# Mutating a nanobody against an archaeal phosphohexomutase domain

The target is the alpha-D-phosphohexomutase C-terminal domain-containing protein from a Candidatus Bathyarchaeota archaeon.

Target sequence: MDPKLLSEGLEKIVGKNSTTDSTYGLRVSSEDSWVLVRESGTEPVLRVTAESKRPSVAGRIVKDTLALISRVLKGRT

Starting binder (numbered sequentially, with no antibody scheme): EVQLVESGGGLVQPGGSLRLSCVGSGRTDGILLTGWYRQAPGQEPEFLARIEADGSTDYADSVKGRFTISRDLAKSTVYLQMDYLKPEDTAVYYCNALFSSQPILAWGQGTQVTVSS

In silico complex, binder last:
Amino acid sequence: MDPKLLSEGLEKIVGKNSTTDSTYGLRVSSEDSWVLVRESGTEPVLRVTAESKRPSVAGRIVKDTLALISRVLKGRT
Amino acid sequence: EVQLVESGGGLVQPGGSLRLSCVGSGRTDGILLTGWYRQAPGQEPEFLARIEADGSTDYADSVKGRFTISRDLAKSTVYLQMDYLKPEDTAVYYCNALFSSQPILAWGQGTQVTVSS
């Protein structure tokens, strides 16, 4: 999976004035919301976690992130 | 916990066939897609085939007409039928699946396929 495509897509999902931190996975944060896409330390999985001051926004971020991952995977025909 | 396990790899002669299995265990609800990839030593992983939740499929041009992806939802299993195998198909074959319920992208540990005389 192309990490640049993933990070660019996450920045669009979280929105303007977001910051990106790749120290412990790929984390994109704004004042009100964040998303983290990270490898598990014990399993061969990539986990998606999001949080927002508003639960509906967190749900939308998760949904949009799954769609992004699906598009990145599909772009490798 | 979700686990994916590939099986069915092995040594086969050129022109032969193999069927790989990707078996999911644990919490396997909410599957959005399952895919097959391969990686030869020193190379980047290569996409081969994908099946989506609605049953639609897609294939890399390099394997169209030779490889077929299918599934058995009752067994939580996705298959890759590989026909007319060539030495260039030698690689470790991996499956992955994207789950909405957890949400995660999970990978198997791989199965070796070797095509040699």

Every structure and change in binding here is predicted, not measured.

## Round 1: L33F and P103A

Q: The binder's Leu33, in CDR1, rests against target Ser70. Its Pro103, in CDR3, makes a backbone hydrogen bond with target Val48 and touches Val48, Val62 and Leu66. What consequence do L33F and P103A have for binding?

A: Essentially none is predicted, so the starting design remains the current lead. Phe33 reaches target Leu73 as well as Ser70, while Ala103 keeps only the Val48 contacts. Gains and losses may be cancelling.

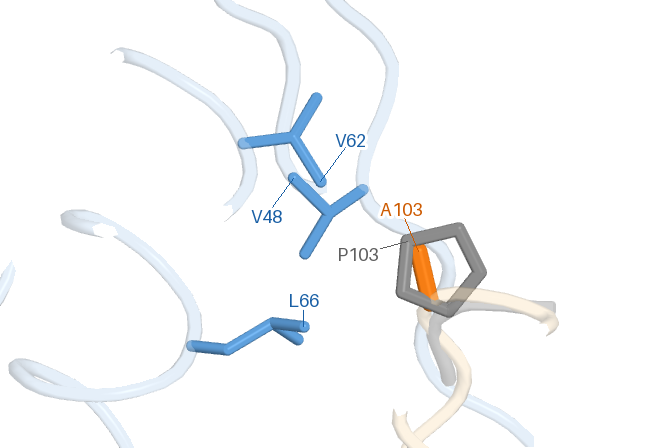
P103A beside target Val48, Val62 and Leu66, with the old side chain gray, the new one orange and target residues blue. These views use one predicted model apiece and draw its polar contacts as dashes; the text counts only contacts that most of the models share.

## Round 2: P103A

Q: The binder's Pro103 again starts among target Val48, Val62 and Leu66. How's binding affected by P103A alone?

A: Very positively, by prediction, and this design becomes the current lead. Ala103 keeps the Val48 hydrogen bond and touches Val48 and Leu66, while binder Trp107 gains contact with target Val45 and Leu46. Removing the rigid ring may let CDR3 settle along the target's strand. Round 1 differs only by L33F, which apparently offsets the benefit there.

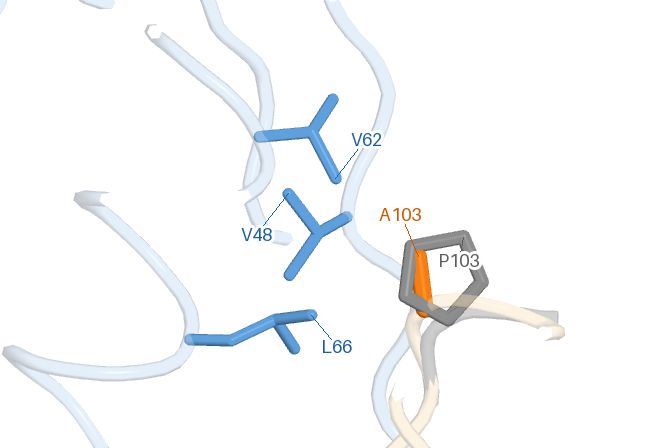
P103A with target Val48, Val62 and Leu66.

## Round 3: F99I and I104D

Q: In the binder's CDR3, Phe99 grazes target Leu66 and Ile104 lies against target Arg47. Do F99I and I104D weaken the interaction?

A: Yes, the predicted interaction is far weaker, and no reliable binding position emerges. An aspartate might seem a natural partner for arginine, but Ile104 may be valued for its nonpolar, strand-favoring shape. Either mutation could be responsible.

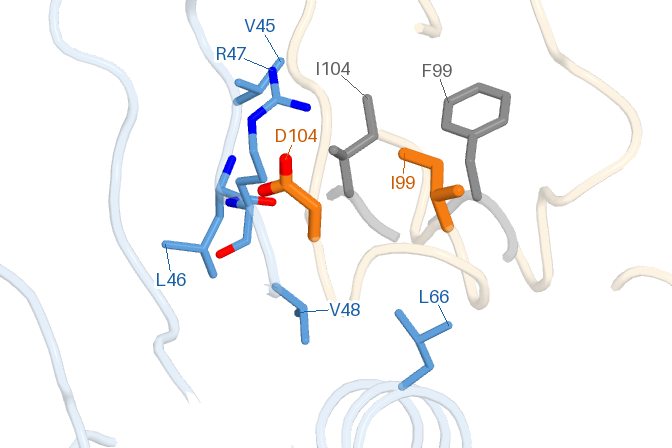
I104D and F99I, laid onto the earlier pose, with target Val45, Leu46, Arg47, Val48 and Leu66.

## Round 4: D29F

Q: The binder's Asp29, in CDR1, has no lasting contact with the target. What's the binding verdict on D29F?

A: Unfavorable: predicted binding is weaker, and the current lead stays. Phe29 finds no partner on the target either, so the contacts don't explain the loss. An indirect effect on the loop's shape is possible.

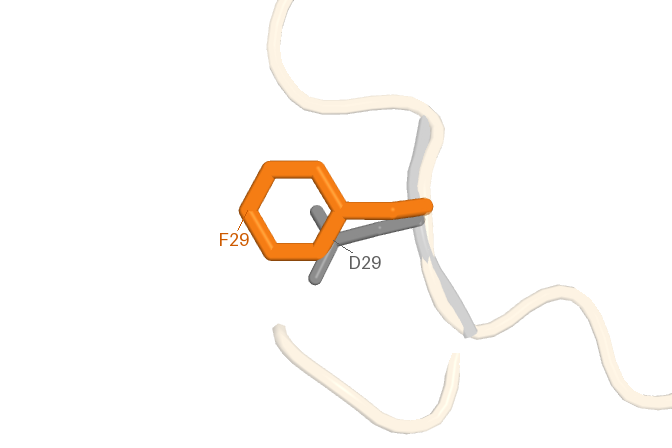
D29F, with no target residue near enough to draw.

## Round 5: L33F and I104E

Q: In the current lead, Leu33 touches target Ser70 and Leu73, and Ile104 touches target Arg47. What consequence do L33F and I104E have?

A: Predicted binding becomes much weaker, and the binder can't be placed with confidence. The round 1 design is identical except at position 104 and does dock, which points to the glutamate. An opposite charge beside Arg47 seems a poor substitute for isoleucine's fit.

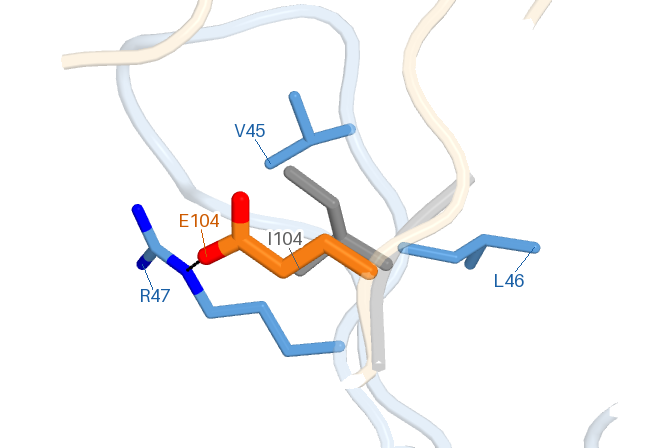
I104E with target Val45, Leu46 and Arg47.

## Round 6: I104P

Q: The binder's Ile104 leans on target Arg47, between residues that hydrogen-bond to the target's backbone. How's binding affected by I104P?

A: Very negatively in the prediction, which yields no dependable complex. Proline removes isoleucine's branched side chain and restricts the backbone, probably disrupting the strand pairing on either side.

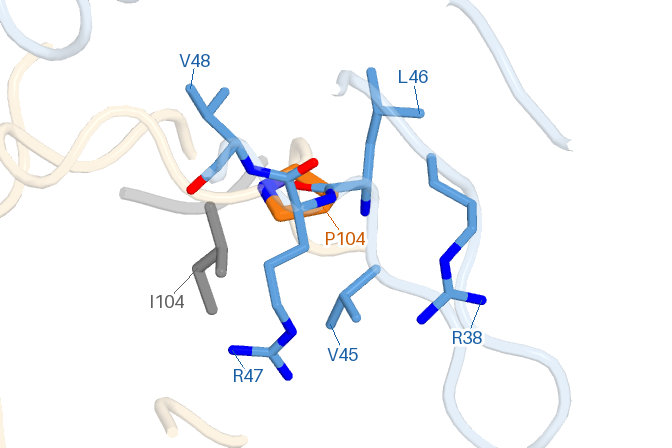
I104P, laid onto the earlier pose, with target Arg38, Val45, Leu46, Arg47 and Val48.

## Round 7: E52V and S100V

Q: The binder's Glu52, in CDR2, lies against target Lys74 and forms a salt bridge with it. Its Ser100, in CDR3, just brushes target Leu66. Do E52V and S100V weaken the interaction?

A: Yes, greatly, by prediction, and the docking becomes uncertain. Valine offers the lysine no polar partner, and its branching may also strain CDR3 at position 100. The two effects can't be separated.

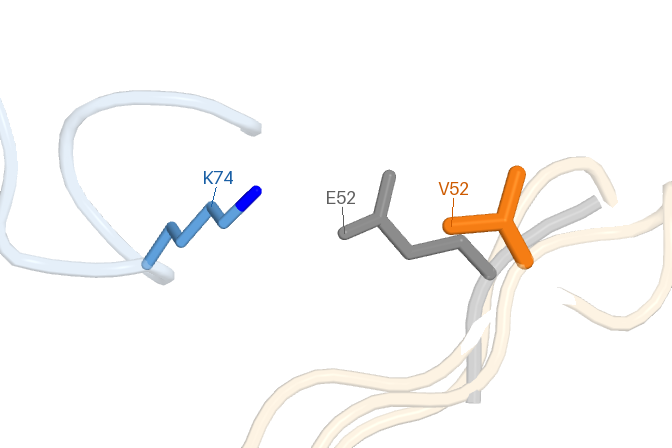
E52V with target Lys74.

## Round 8: L33V

Q: The binder's Leu33 meets Ser70 and Leu73 on the target's helix. What's the binding verdict on L33V?

A: Unfavorable: much weaker binding is predicted. Val33 only skims Ser70 and loses Leu73. It is still hydrophobic, but appears too short to reach the helix properly.

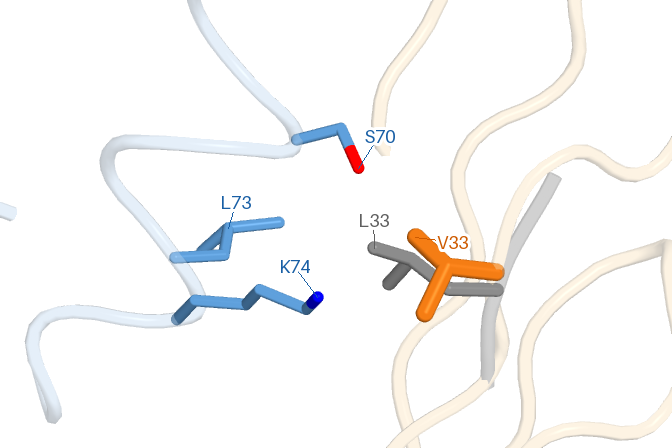
L33V with target Ser70, Leu73 and Lys74.

## Round 9: S100Y and L105W

Q: The binder's Ser100 grazes target Leu66. Its Leu105, also in CDR3, makes a backbone hydrogen bond with target Leu46 and nestles against Leu46 and Leu73. What consequence do S100Y and L105W have?

A: Predicted binding becomes far weaker, with no trustworthy pose. Leu105 spans the target's strand and helix, where tryptophan may be too bulky, although Tyr100 could share the blame.

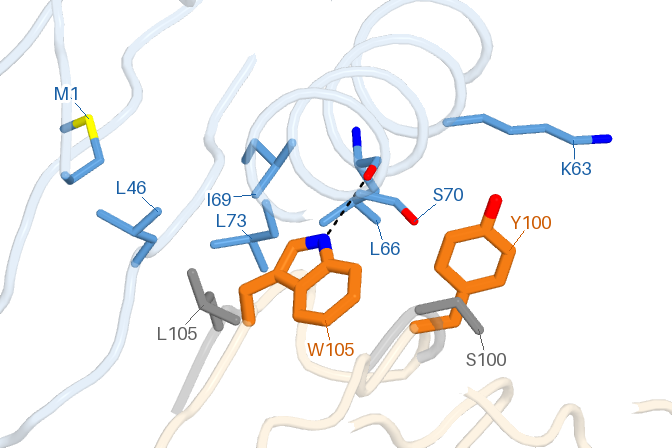
L105W and S100Y with target residues including Leu46, Leu66, Ile69 and Leu73.

## Round 10: R50G and A103V

Q: The binder's Arg50, in CDR2, lies along target Lys74. Its Ala103 hydrogen-bonds to target Val48 and touches Val48 and Leu66. How's binding affected by R50G and A103V?

A: Very negatively, according to the prediction, which can't settle on a complex. Glycine removes the whole side chain that meets Lys74, while valine adds bulk where trimming helped in round 2. Either could account for the loss.

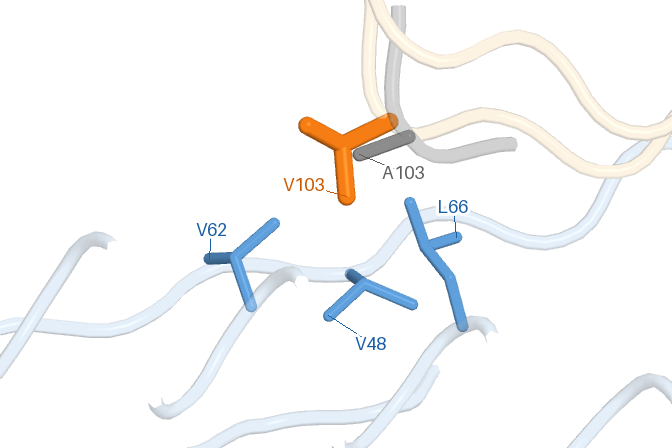
A103V with target Val48, Val62 and Leu66.

## Round 11: L32F and D58Y

Q: The binder's Leu32, in CDR1, lightly touches target Leu66, and its Asp58, in CDR2, lightly touches target Thr77. Do L32F and D58Y weaken the interaction?

A: Yes, the modelled interaction is much weaker, and the binder's placement is unreliable. Such faint contacts don't explain so large a drop. One of the new rings may disturb the binder's own loops.

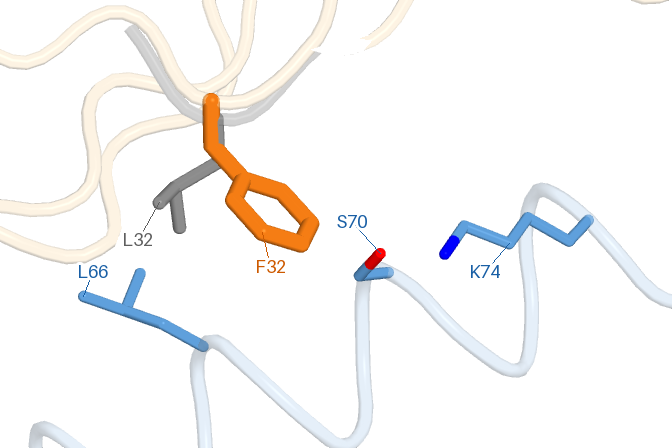
L32F, laid onto the earlier pose, with target Leu66, Ser70 and Lys74.

## Round 12: S100Y and L105Y

Q: The binder's Ser100 sits at the edge of target Leu66, and its Leu105 hydrogen-bonds to target Leu46 while touching Leu46 and Leu73. What's the binding verdict on S100Y with L105Y?

A: Unfavorable: predicted binding is far weaker. Tyr100 reaches target Lys63 and Leu66, and Tyr105 keeps its hold on Leu46 but trades Leu73 for Ile69 and Ser70. The pose shifts, and the binder loses Leu33's contact with Ser70 and Glu52's salt bridge to Lys74. The larger side chains seem to make their new contacts by displacing the rest of the binder.

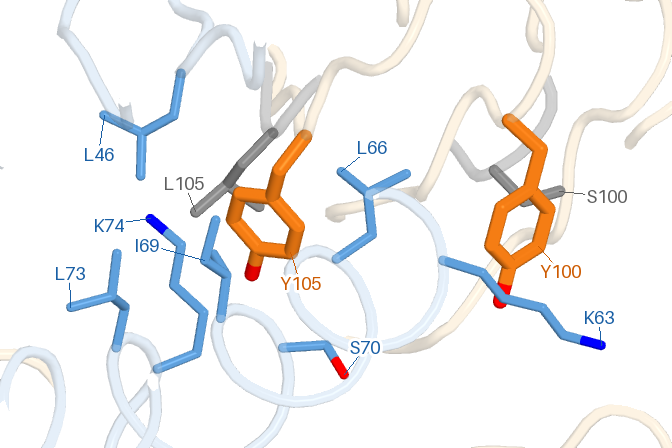
L105Y and S100Y with target residues including Leu46, Lys63, Leu66, Ile69, Ser70 and Leu73.

## Round 13: L33Y

Q: The binder's Leu33 sits against target Ser70 and Leu73. What consequence does L33Y have?

A: Binding is predicted to become much weaker, and no convincing pose remains. Phenylalanine docks here in round 1, so the likely problem is tyrosine's hydroxyl, which adds length and polarity in a snug spot.

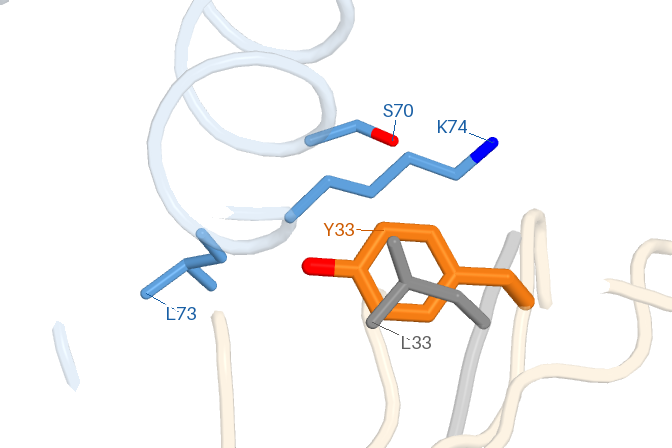
L33Y with target Ser70, Leu73 and Lys74.

## Round 14: A53S and I104G

Q: The binder's Ala53, in CDR2, makes no regular contact with the target, while its Ile104 rests on target Arg47. How's binding affected by A53S and I104G?

A: Very negatively, by prediction. Ser53 stays clear of the target, Gly104 only brushes target Leu46, Arg47, Val48 and Leu66, and binder Ala103 loses Leu66. Glycine's flexibility and missing side chain are the likelier cause, though the serine isn't tested alone.

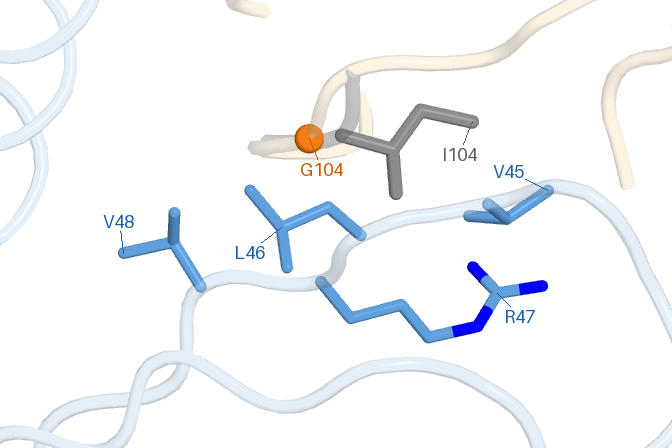
I104G with target Val45, Leu46, Arg47 and Val48.

## Round 15: E52W

Q: The binder's Glu52 touches target Lys74 and pairs with its charge. Does E52W weaken the interaction?

A: Yes, the predicted interaction is far weaker, and its geometry is left in doubt. As with valine in round 7, a hydrophobic side chain may be unwelcome beside the lysine. Tryptophan's bulk could matter as much as the missing charge.

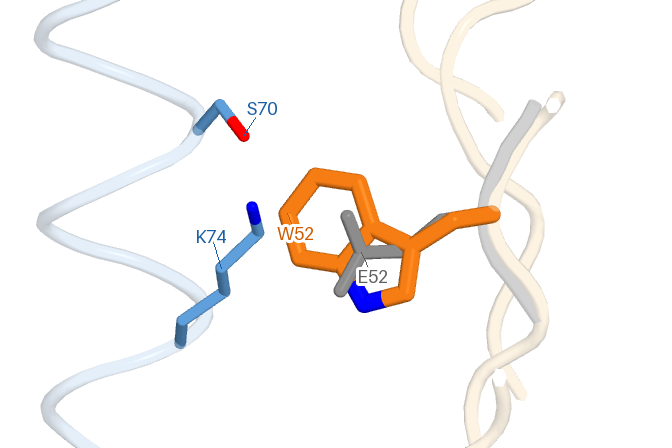
E52W, laid onto the earlier pose, with target Ser70 and Lys74.

## Round 16: L33F and F99D

Q: The binder's Leu33 touches target Ser70 and Leu73, and its Phe99 grazes target Leu66. What's the binding verdict on L33F with F99D?

A: Favorable: stronger binding is predicted, and this design becomes the current lead, carrying P103A forward too. Phe33 and Asp99 touch the same target residues as their predecessors. Binder Arg50 gains hydrogen bonds to the backbone and side chain of target Ser70, and binder Phe47 meets Lys74. Meanwhile, binder Leu98 loses Ile69 and Ser70, and Glu52 gives up its salt bridge, so that bridge is evidently dispensable.

This design differs from the round 1 variant only by F99D, which suggests that the aspartate supplies the gain. Its slight contact doesn't show why, but it may alter how CDR3 sits.

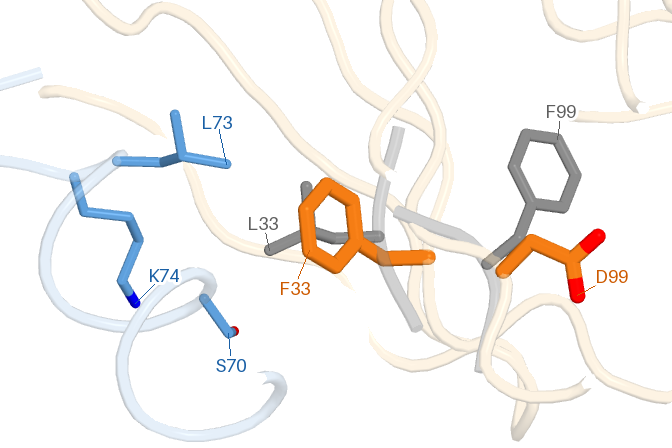
L33F and F99D with target Ser70, Leu73 and Lys74.

## Round 17: A103M and I104L

Q: In the current lead, Ala103 touches and hydrogen-bonds to target Val48, and Ile104 meets target Arg47. What consequence do A103M and I104L have?

A: Predicted binding becomes far weaker, without a credible docked structure. Methionine may crowd position 103, and leucine lacks isoleucine's branch next to the backbone. Neither is tested separately.

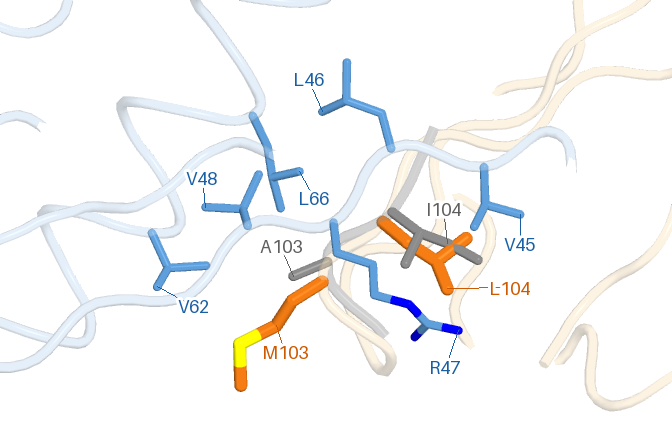
A103M and I104L with target Val45, Leu46, Arg47, Val48, Val62 and Leu66.

## Round 18: S100L and I104V

Q: The binder's Ser100 skims target Leu66, and its Ile104 lies against target Arg47. How's binding affected by S100L and I104V?

A: Very negatively in the prediction, and the pose is again uncertain. Valine keeps isoleucine's branching but covers less surface, while leucine enlarges a small polar residue. Either change might upset the fit of CDR3.

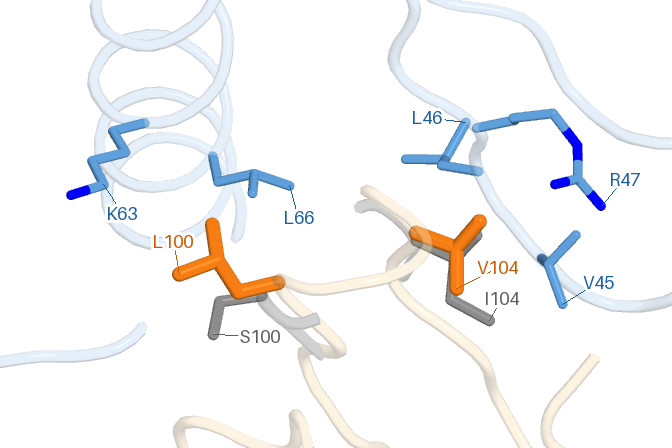
I104V and S100L with target Val45, Leu46, Arg47, Lys63 and Leu66.

## Round 19: F33S and D99R

Q: The binder's Phe33 covers target Ser70 and Leu73, and its Asp99 lightly touches target Leu66. Do F33S and D99R weaken the interaction?

A: Yes, much weaker binding is predicted, with no dependable pose, so the current lead stands. Serine is probably too small for position 33, echoing valine in round 8, and arginine reverses the charge at 99. Both may contribute.

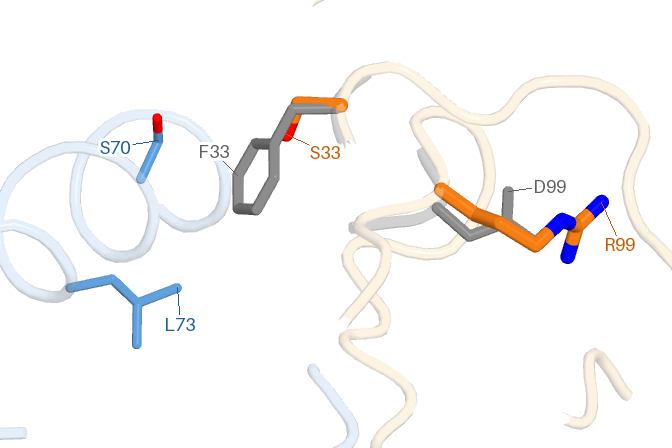
F33S and D99R, laid onto the earlier pose, with target Ser70 and Leu73.

## What this target wants from a binder

The best design overall comes from round 16 and carries L33F, F99D and P103A. It is predicted to bind far better than the starting design, with a confidently modelled interface.

Final sequence: EVQLVESGGGLVQPGGSLRLSCVGSGRTDGILFTGWYRQAPGQEPEFLARIEADGSTDYADSVKGRFTISRDLAKSTVYLQMDYLKPEDTAVYYCNALDSSQAILAWGQGTQVTVSS

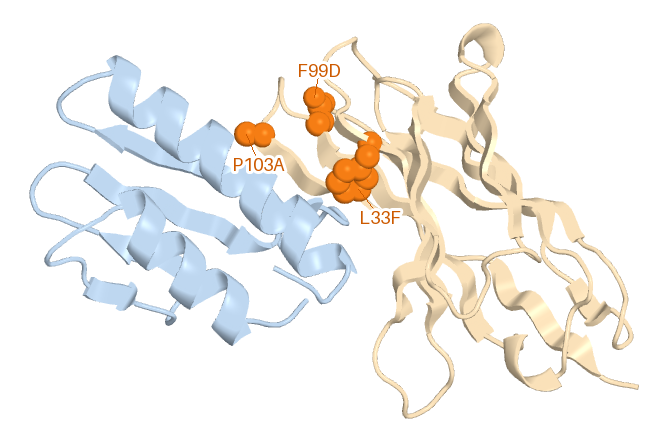
The whole final complex, with the target pale blue, the binder pale orange and the side chains that differ from the start as orange spheres.

The predictions favor a binder that pairs its backbone with the target's strand and the adjoining loop. Binder Ala103, Leu105 and Trp107 hydrogen-bond to target Val48, Leu46 and Pro44, respectively. The preferred side chains are a small alanine at 103, isoleucine at 104 against Arg47, and leucine at 105 between Leu46 and Leu73. Binder Trp107 covers Pro44, Val45 and Leu46, and binder Glu1 forms a salt bridge with Arg47 despite lying near the like-charged Glu43.

On the target's helix, the predictions favor leucine or phenylalanine at binder position 33, reaching Ser70 and Leu73, with binder Leu98 against Leu66. Polar partners matter here too: binder Arg50 hydrogen-bonds to Ser70, and binder Asp58 forms a salt bridge with Lys74, which binder Phe47 also touches. Aspartate is favored at binder position 99, at least alongside Phe33.

The predictions argue against valine or tyrosine at binder position 33, tryptophan at 52, phenylalanine at 29, and proline or glutamate at 104. Every other variant that replaces Ile104 or enlarges Ser100, Ala103 or Leu105 also fares poorly, though these come as paired mutations, so the individual blame is less certain.